# Side-chain replacements in a nanobody directed at NrdI

The C-terminal region of the protein NrdI from Escherichia coli O7:K1 poses a problem of mixed chemistry. Basic side chains lie beside aromatic and aliphatic ones, and a binder must cover the nonpolar surface while compensating any polar groups that it shields from water.

Target sequence: MSQLVYFSSSSENTQRFIERLGLPAVRIPLNERERIQVDEPYILIVPSYGGGGTTGAVPRQVIRFLNDEHNRALLRGVIASGNRNFGEAYGRAGDVIARKCGVPWLYRFELMGTQSDIENVRKGVTEFWQRQPQNA

Starting nanobody sequence: EVQLVESGGGLVQPGGSLTLSCAASGSDLEYSYMAWYRQAPGKKRELVAGISSDGNTNYADSVKGRFTISRDNAKNSVYLQMNSLRAEDTAVYYCAVNPYYNGFPDHWGQGTLVTVSS

This is the structural model for those sequences.
């Protein structure tokens, strides 16, 4: 099973995506004082913030999670969601994380995603992990 | 059409060093994520190292501290410096490119063989 880590805002759009995806996933808490650590390489699924294309696209909870060197070292890729109302800027958190953490931006989708998004991500994540080093 | 050509493989003794090169043609890779993968006989292909367009890197645990990925955008090239080589590093090494947003990676070069043997 591939490991997924995700953040979902109070809108719960990403949470609904994760539920439809049907793969095991660990949620980064909404409460900024809560911290988690992961034990295995993972793909990160996050919404994008920033309603018009300035800095602040990455949720603060995700920034804190990735500032933990242990968590950052296990990141292998990022999938980002956005809001279609922001046009070509949607999913900008994916670009920011990919550039800063040295990992690929694997996919983007709008809001809670279409059925095609679910199918594409399920297949893509499965194939992606076939190419990653296995835990010995 | 993008073509990837790996070079620099060969036979080397344990503890030795090699530098792999990947030259891309047919497209500008300045804004792409670039990576090296390897596949040993009878094993699945695995990520070795990746580098973002901003120069930030990611390494498999098995090669951290021994391998260094770098890129030269002017030459449309990515490099893998491999030091302190071990027998378990023996594999065919593949270059891969993921444009700024390209989805899950699924394209490879032809590969270059690295053999680490006494």
């Amino acid at each position: 099973m591939s490991q997924l880590v995700y953040f979902s805002s109070s809108s719960e759009n990403t949470q609904r995506f994760i539920e439809r995806l049907g793969l095991p996933a660990v949620r980064i808490p909404l409460n900024e004082r809560e911290r988690i650590q992961v034990d295995e390489p993972y793909i990160l699924i996050v919404p994008s913030y920033g309603g018009g294309g300035t800095t602040g696209a990455v949720p603060r909870q995700v920034i804190r999670f990735l500032n933990d060197e242990h968590n950052r070292a296990l990141l292998r890729g990022v999938i980002a969601s956005g809001n279609r109302n922001f046009g070509e800027a949607y999913g900008r958190a994916g670009d920011v994380i990919a550039r800063k953490c040295g990992v690929p931006w694997l996919y983007r989708f709008e809001l809670m995603g279409t059925q095609s998004d679910i199918e594409n991500v399920r297949k893509g994540v499965t194939e992606f992990w076939q190419r990653q080093p296995q835990n010995a | 059409e993008v073509q990837l050509v790996e070079s620099g493989g060969g036979l080397v003794q344990p503890g030795g060093s090699l530098t792999l090169s990947c030259a891309a043609s047919g497209s500008d890779l300045e804004y792409s994520y670039m990576a090296w993968y390897r596949q040993a006989p009878g094993k699945k292909r695995e990520l070795v190292a990746g580098i973002s367009s901003d120069g930030n890197t990611n390494y498999a645990d098995s090669v951290k501290g021994r391998f260094t990925i770098s890129r030269d955008n002017a030459k449309n090239s990515v490099y893998l410096q491999m030091n302190s080589l071990r027998a378990e590093d023996t594999a065919v090494y593949y270059c891969a490119v993921n444009p700024y947003y390209n989805g899950f990676p699924d394209h490879w070069g032809q590969g270059t063989l690295v053999t680490v043997s006494s």

All structures and binding outcomes described here come from computation rather than measurement. Each variant is made from the template, meaning the best design so far, and is compared with it. Numbering is sequential along each chain and follows no antibody scheme. Residues belong to the binder unless identified as the target's.

## G50T and N58Y

Both replacements fall in CDR2. The starting design has no reliable pose, so Gly50 and Asn58 have no assignable partners. The G50T/N58Y mutant is predicted to bind just as poorly as the template. Its placement is also uncertain, and the starting design is kept.

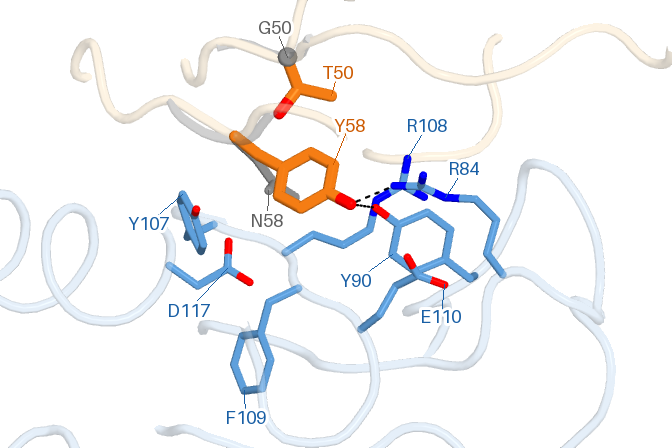
G50T and N58Y, with the old binder laid onto the new pose, old side chains in gray, new ones in orange and target residues, including Tyr107, Arg108 and Phe109, in blue. These views use one predicted model apiece and draw its polar contacts as dashes; some don't hold up in repeat predictions, and the text doesn't count them.

## Y33W and F104Y

These replacements enlarge Tyr33 in CDR1 and add a hydroxyl to Phe104 in CDR3, neither of which has defined contacts. Against the target, the variant is predicted to perform on par with the template. No dependable pose emerges, and neither replacement is retained.

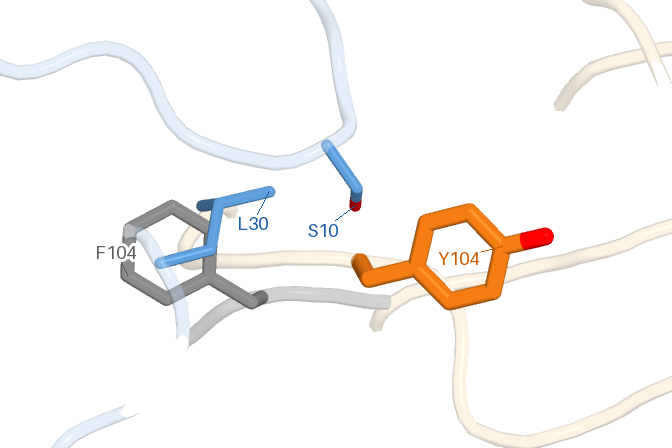
F104Y with target Ser10 and Leu30, the old binder superposed on the new pose.

## N58R, Y100P and G103A

Asn58 in CDR2 changes together with Tyr100 and Gly103 in CDR3, all without assignable partners. For this variant, the predicted affinity improves, and it becomes the template.

A defined pose appears. Arg58 hydrogen-bonds to the backbone of target Ala73 and Leu75 and lies against target Gly102 and Val103, despite the nearby positive charge of target Arg76. Pro100 grazes target Trp105, and Ala103 rests on target Tyr107. Arginine's multiple donors may anchor CDR2 while proline stiffens CDR3, but the three contributions cannot be separated.

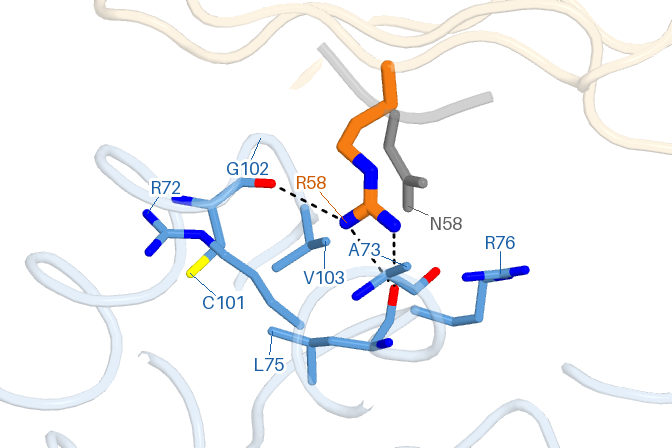
N58R with target residues including Ala73, Leu75, Arg76 and Gly102.

## P100I

Pro100 in CDR3 makes only glancing contact with target Trp105. The takeaway for P100I is that predicted binding deteriorates sharply. The pose is no longer reliable, and proline stays. Because so little direct contact is at stake, the ring probably matters by restricting the loop's backbone.

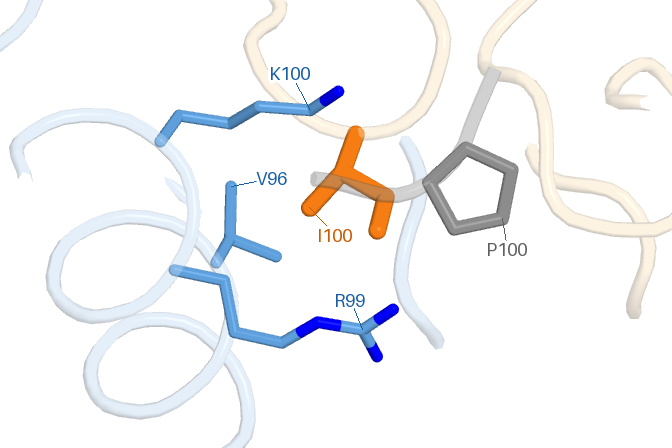
P100I with target Val96, Arg99 and Lys100, the old binder superposed on the new pose.

## D54A and Y101G

Asp54 in CDR2 forms a salt bridge with target Arg99. Tyr101 in CDR3 lies against target Trp105 and Arg108, sharing a backbone hydrogen bond with the former. Together, the replacements raise predicted affinity greatly, and both are carried forward.

The pose shifts. Ala54 still touches target Arg99, and Gly101 bonds to the backbones of both target Trp105 and Arg108. Tyr37 and Leu47 gain contact with target Arg131, and Asn56 bonds to the backbone of target Lys100, while Tyr33 loses its packing against target Gly102. Removing the ring at 101 may let the main chains approach, although neither replacement is tested alone.

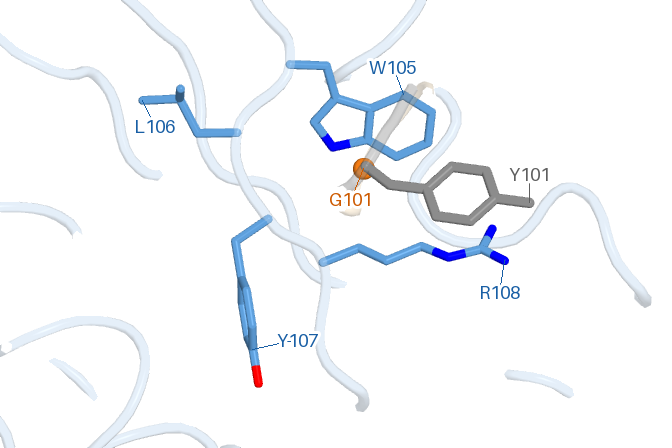
Y101G with target Trp105, Leu106, Tyr107 and Arg108.

## N98E, N102D and D106T

In CDR3, Asn98 rests on target Pro104, Asn102 brushes target Trp105 and Leu106, and Asp106 forms a salt bridge with target Arg131. The mutant is expected to bind far less avidly than the template and is discarded. It has no dependable pose. New carboxylates near nonpolar surface, the lost salt bridge or an altered loop shape could each contribute.

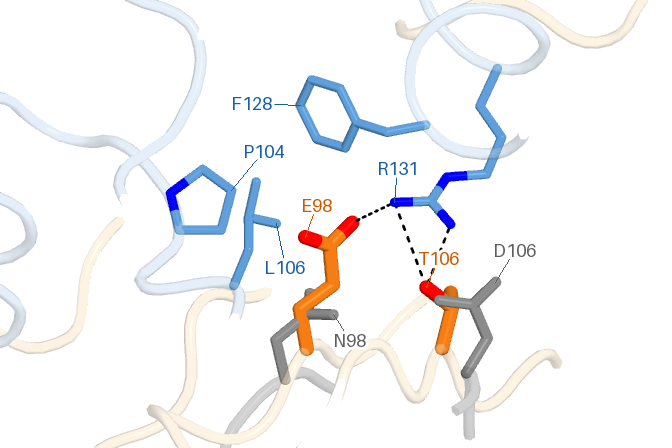
N98E and D106T with target Pro104, Leu106, Phe128 and Arg131.

## N56D and P100F

Asn56 in CDR2 hydrogen-bonds to the backbone of target Arg99 and Lys100, and Pro100 now sits against target Trp105. The variant is predicted to perform far worse than the template, which is kept. The pose becomes uncertain. Aspartate lacks the amide that donates to backbone carbonyls, but the P100I result suggests that losing proline could suffice.

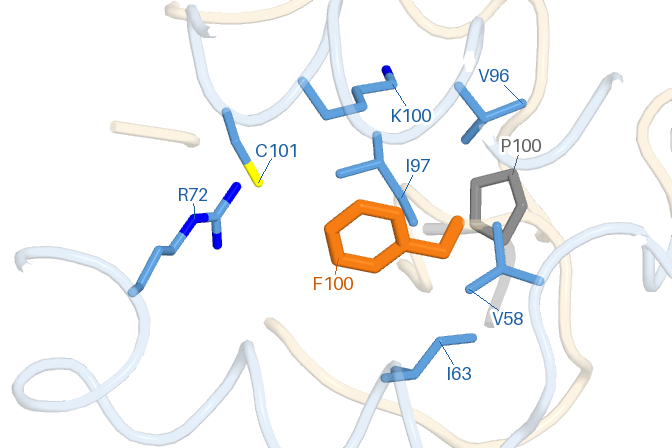
P100F with target residues including Val96, Ile97 and Lys100, the old binder superposed on the new pose.

## A103G

Ala103 in CDR3 shares a backbone hydrogen bond with target Leu106. For the A103G variant, the computed affinity improves slightly, and glycine returns to the template. The same bond persists, so the contacts do not explain the gain. Glycine may ease the local backbone geometry a little.

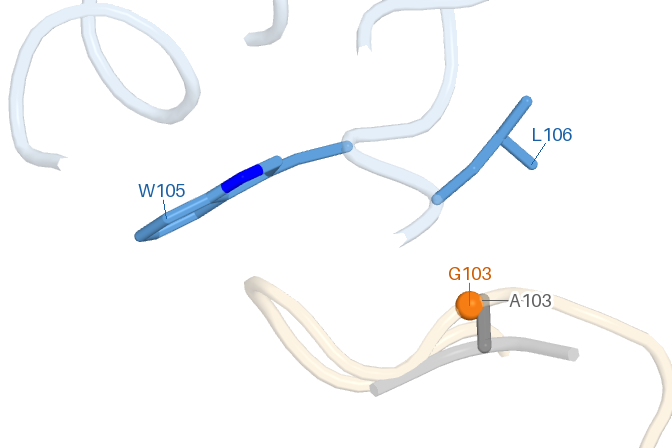
A103G with target Trp105 and Leu106.

## D28S, N98L and D106I

Asn98 lies against target Pro104, whereas Asp28 in CDR1 and Asp106 in CDR3 have no persistent partner in this template. The result for these replacements is that predicted binding improves, and all three are retained.

Leu98 keeps the contact with target Pro104, Ile106 just reaches target Arg131, and Ser28 stays unengaged. Arg58 loses contact with target Val103. A less polar CDR3 may be easier to bury, but no single replacement can be credited.

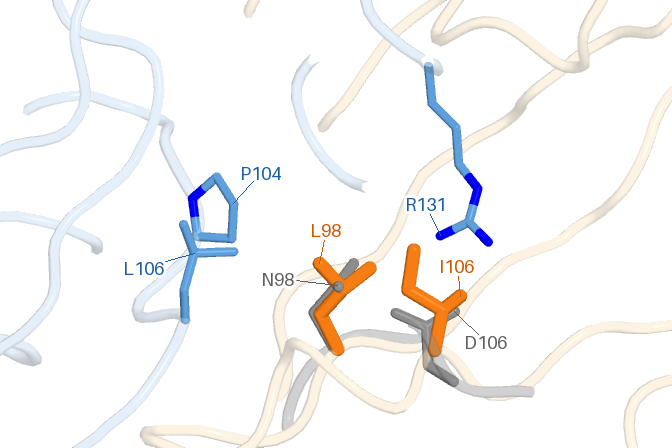
N98L and D106I with target Pro104, Leu106 and Arg131.

## P99R and P105K

In CDR3, Pro99 skims target Trp105, and Pro105 has no lasting contact. The pair of replacements raises predicted affinity slightly and enters the template.

Neither new side chain engages more than its predecessor. However, Gly103 gains a backbone bond with target Trp105, and Ile106 settles against target Arg131. The benefit may therefore be indirect, arising from a small relaxation of the loop.

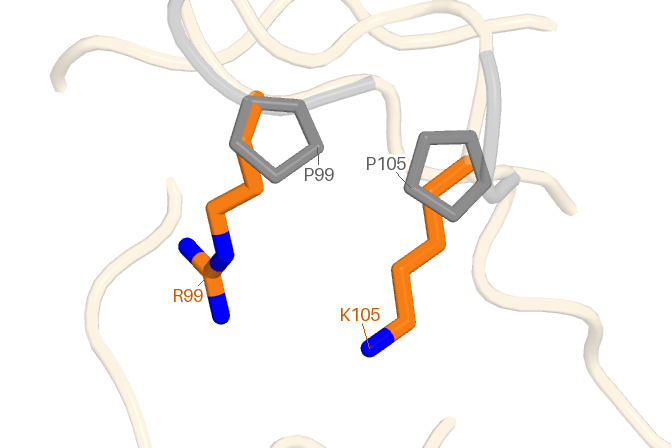
P99R and P105K, with no target residue near enough to be drawn.

## E30R, L98E and G103A

Glu30 in CDR1 has no stable partner, Leu98 contacts target Pro104, and Gly103 bonds to the backbones of target Trp105 and Leu106. The mutant is expected to bind about as well as the template, which stays unchanged.

Arg30 is unengaged, Glu98 only grazes target Pro104, and Ala103 keeps both bonds while leaning on target Leu106. Unless opposing effects cancel, position 98 tolerates glutamate, which argues against blaming N98E alone for the earlier decline.

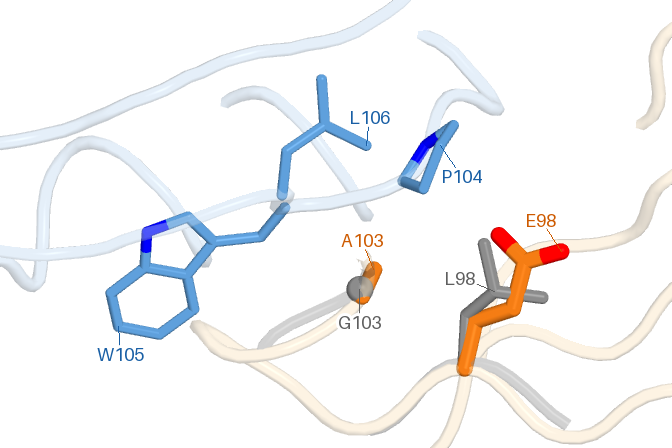
L98E and G103A with target Pro104, Trp105 and Leu106.

## Y33L and G101L

Tyr33 in CDR1 covers target Gly102, Val103 and Pro104 and hydrogen-bonds to the backbone of the first. Gly101 pairs with the backbones of target Trp105 and Arg108. Against the target, the variant is predicted to perform far worse than the template and is dropped.

Leu33 preserves the packing without the hydrogen bond. Leu101 touches target Trp105, Tyr107 and Arg108 but loses the backbone bond to the last. Arg45 and Ile106 gain contacts, while those acquired earlier by Tyr37, Leu47 and Asn56 disappear. Added packing apparently cannot repay the lost hydrogen bonds, though either replacement could be responsible.

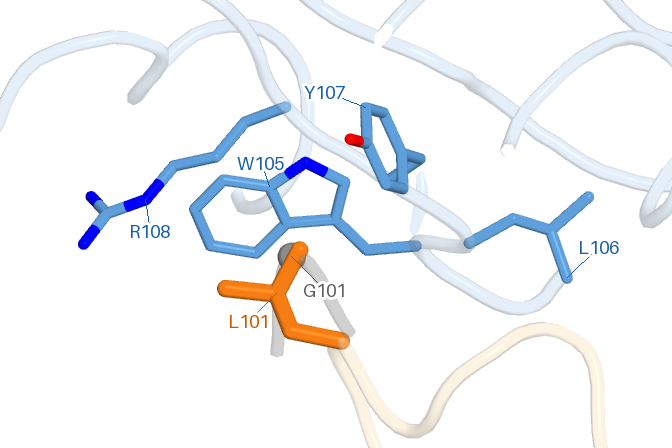
G101L with target Trp105, Leu106, Tyr107 and Arg108.

## L98N and G101P

Leu98 rests on target Pro104, and Gly101 bonds to target Trp105 and Arg108. For this variant, the modelled affinity declines, and the template is kept.

Asn98 makes only light contacts. Pro101 keeps the bond to target Arg108, but both it and Gly103 lose their bonds to target Trp105. Ser53 also releases target Arg99, while Asp61 and Asn102 gain packing. Proline's lack of an amide hydrogen is a plausible cause, although L98N may contribute.

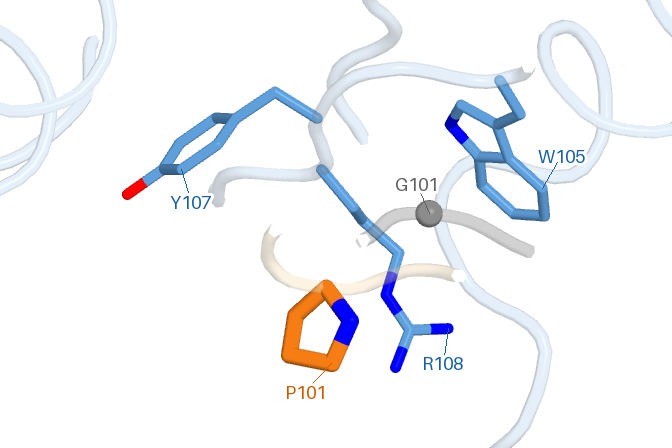
G101P with target Trp105, Tyr107 and Arg108.

## S52W and G103V

Ser52 in CDR2 touches target Arg99 and hydrogen-bonds to its backbone, while Gly103 pairs with target Trp105 and Leu106. The takeaway for S52W/G103V is that predicted binding deteriorates severely, and neither is retained. No reliable pose remains. Both positions lie close to the target's main chain, so one or both probably lack room for the added bulk.

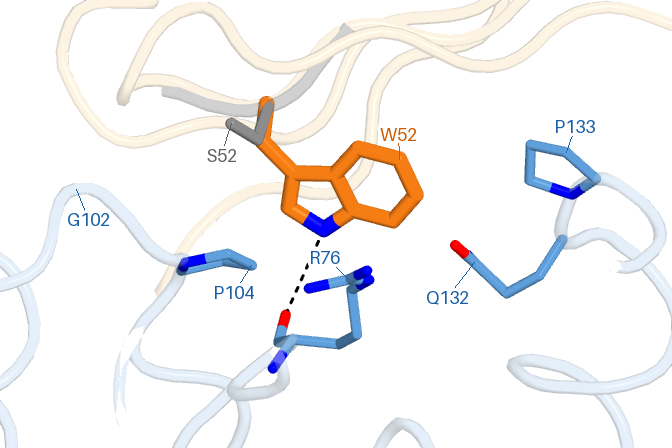
S52W with target residues including Arg76, Gly102 and Pro104, the old binder superposed on the new pose.

## A54D and G103A

Ala54 contacts target Arg99, and Gly103 bonds to target Trp105 and Leu106. These replacements leave predicted affinity essentially unchanged, and the template stands.

Asp54 restores the salt bridge to target Arg99, but Ser53 loses its bond to that residue, and Asn56 its bond to target Lys100. Ala103 packs against target Leu106 and keeps only that backbone bond. The gains and losses may offset each other. The result also hints that Y101G drove the earlier gain shared with D54A.

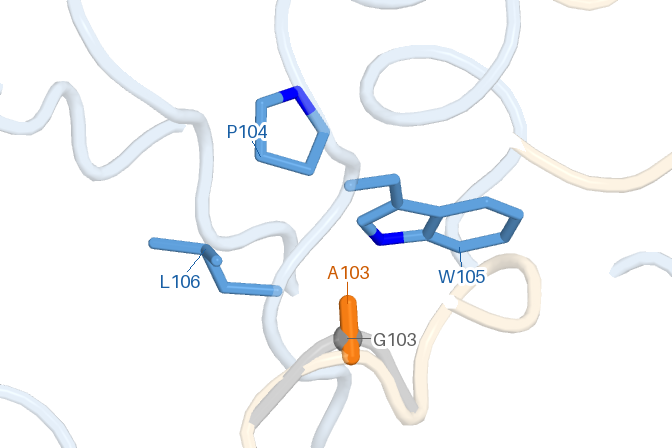
G103A with target Pro104, Trp105 and Leu106.

## The resulting design and the preferences of the site

The best design is the template established by P99R and P105K, which has a confidently modelled interface and is predicted to bind far better than the start. It carries D28S, D54A, N58R, N98L, P99R, Y100P, Y101G, P105K and D106I.

Final sequence: EVQLVESGGGLVQPGGSLTLSCAASGSSLEYSYMAWYRQAPGKKRELVAGISSAGNTRYADSVKGRFTISRDNAKNSVYLQMNSLRAEDTAVYYCAVLRPGNGFKIHWGQGTLVTVSS

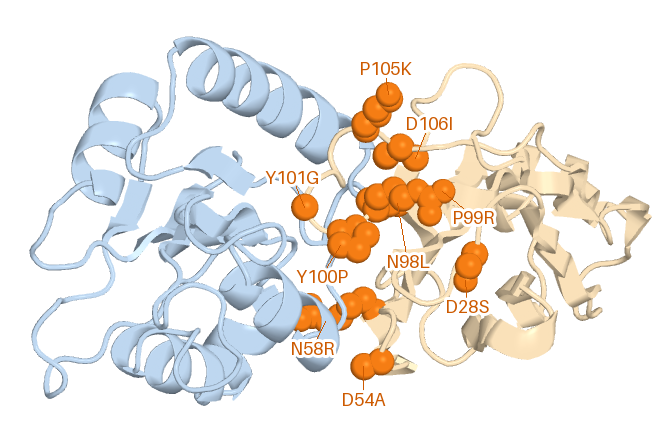
The whole final complex, with the target in pale blue, the binder in pale orange and side chains that differ from the start as orange spheres.

The predictions favor a binder that hydrogen-bonds to the target's main chain. In CDR3, Gly101 and Gly103 pair with the backbone of target Trp105, Leu106 and Arg108, and Pro100 probably shapes the loop. Phe104 adds a backbone bond and sits among target Ile79, Leu106, Tyr107, Val121, Gly124 and Val125. This nonpolar patch suits an aromatic ring, although no variant tests the position in this pose.

Around this core, the modelled interface uses hydrogen-bond donors. Tyr33 reaches the backbone of target Gly102, Ser52 and Ser53 engage target Arg99, Asn56 bonds to target Arg99 and Lys100, and Arg58 bonds to the backbone of target Arg72, Leu75 and Cys101. Framework residues Tyr37, Glu46, Leu47, Ala60 and Trp108 meet target Arg131 or Pro133.

Overall, the predictions favor keeping these donors, with proline at binder position 100, glycine at 101 and glycine or, nearly as well, alanine at 103. Positions 54 and 98 appear more permissive, and a salt bridge to target Arg99 seems dispensable. They disfavor replacing Pro100 with a large hydrophobic residue and, on the weaker evidence of combined replacements, adding bulk at 52, 101 or 103, placing proline at 101, or removing the donors at 33 and 56.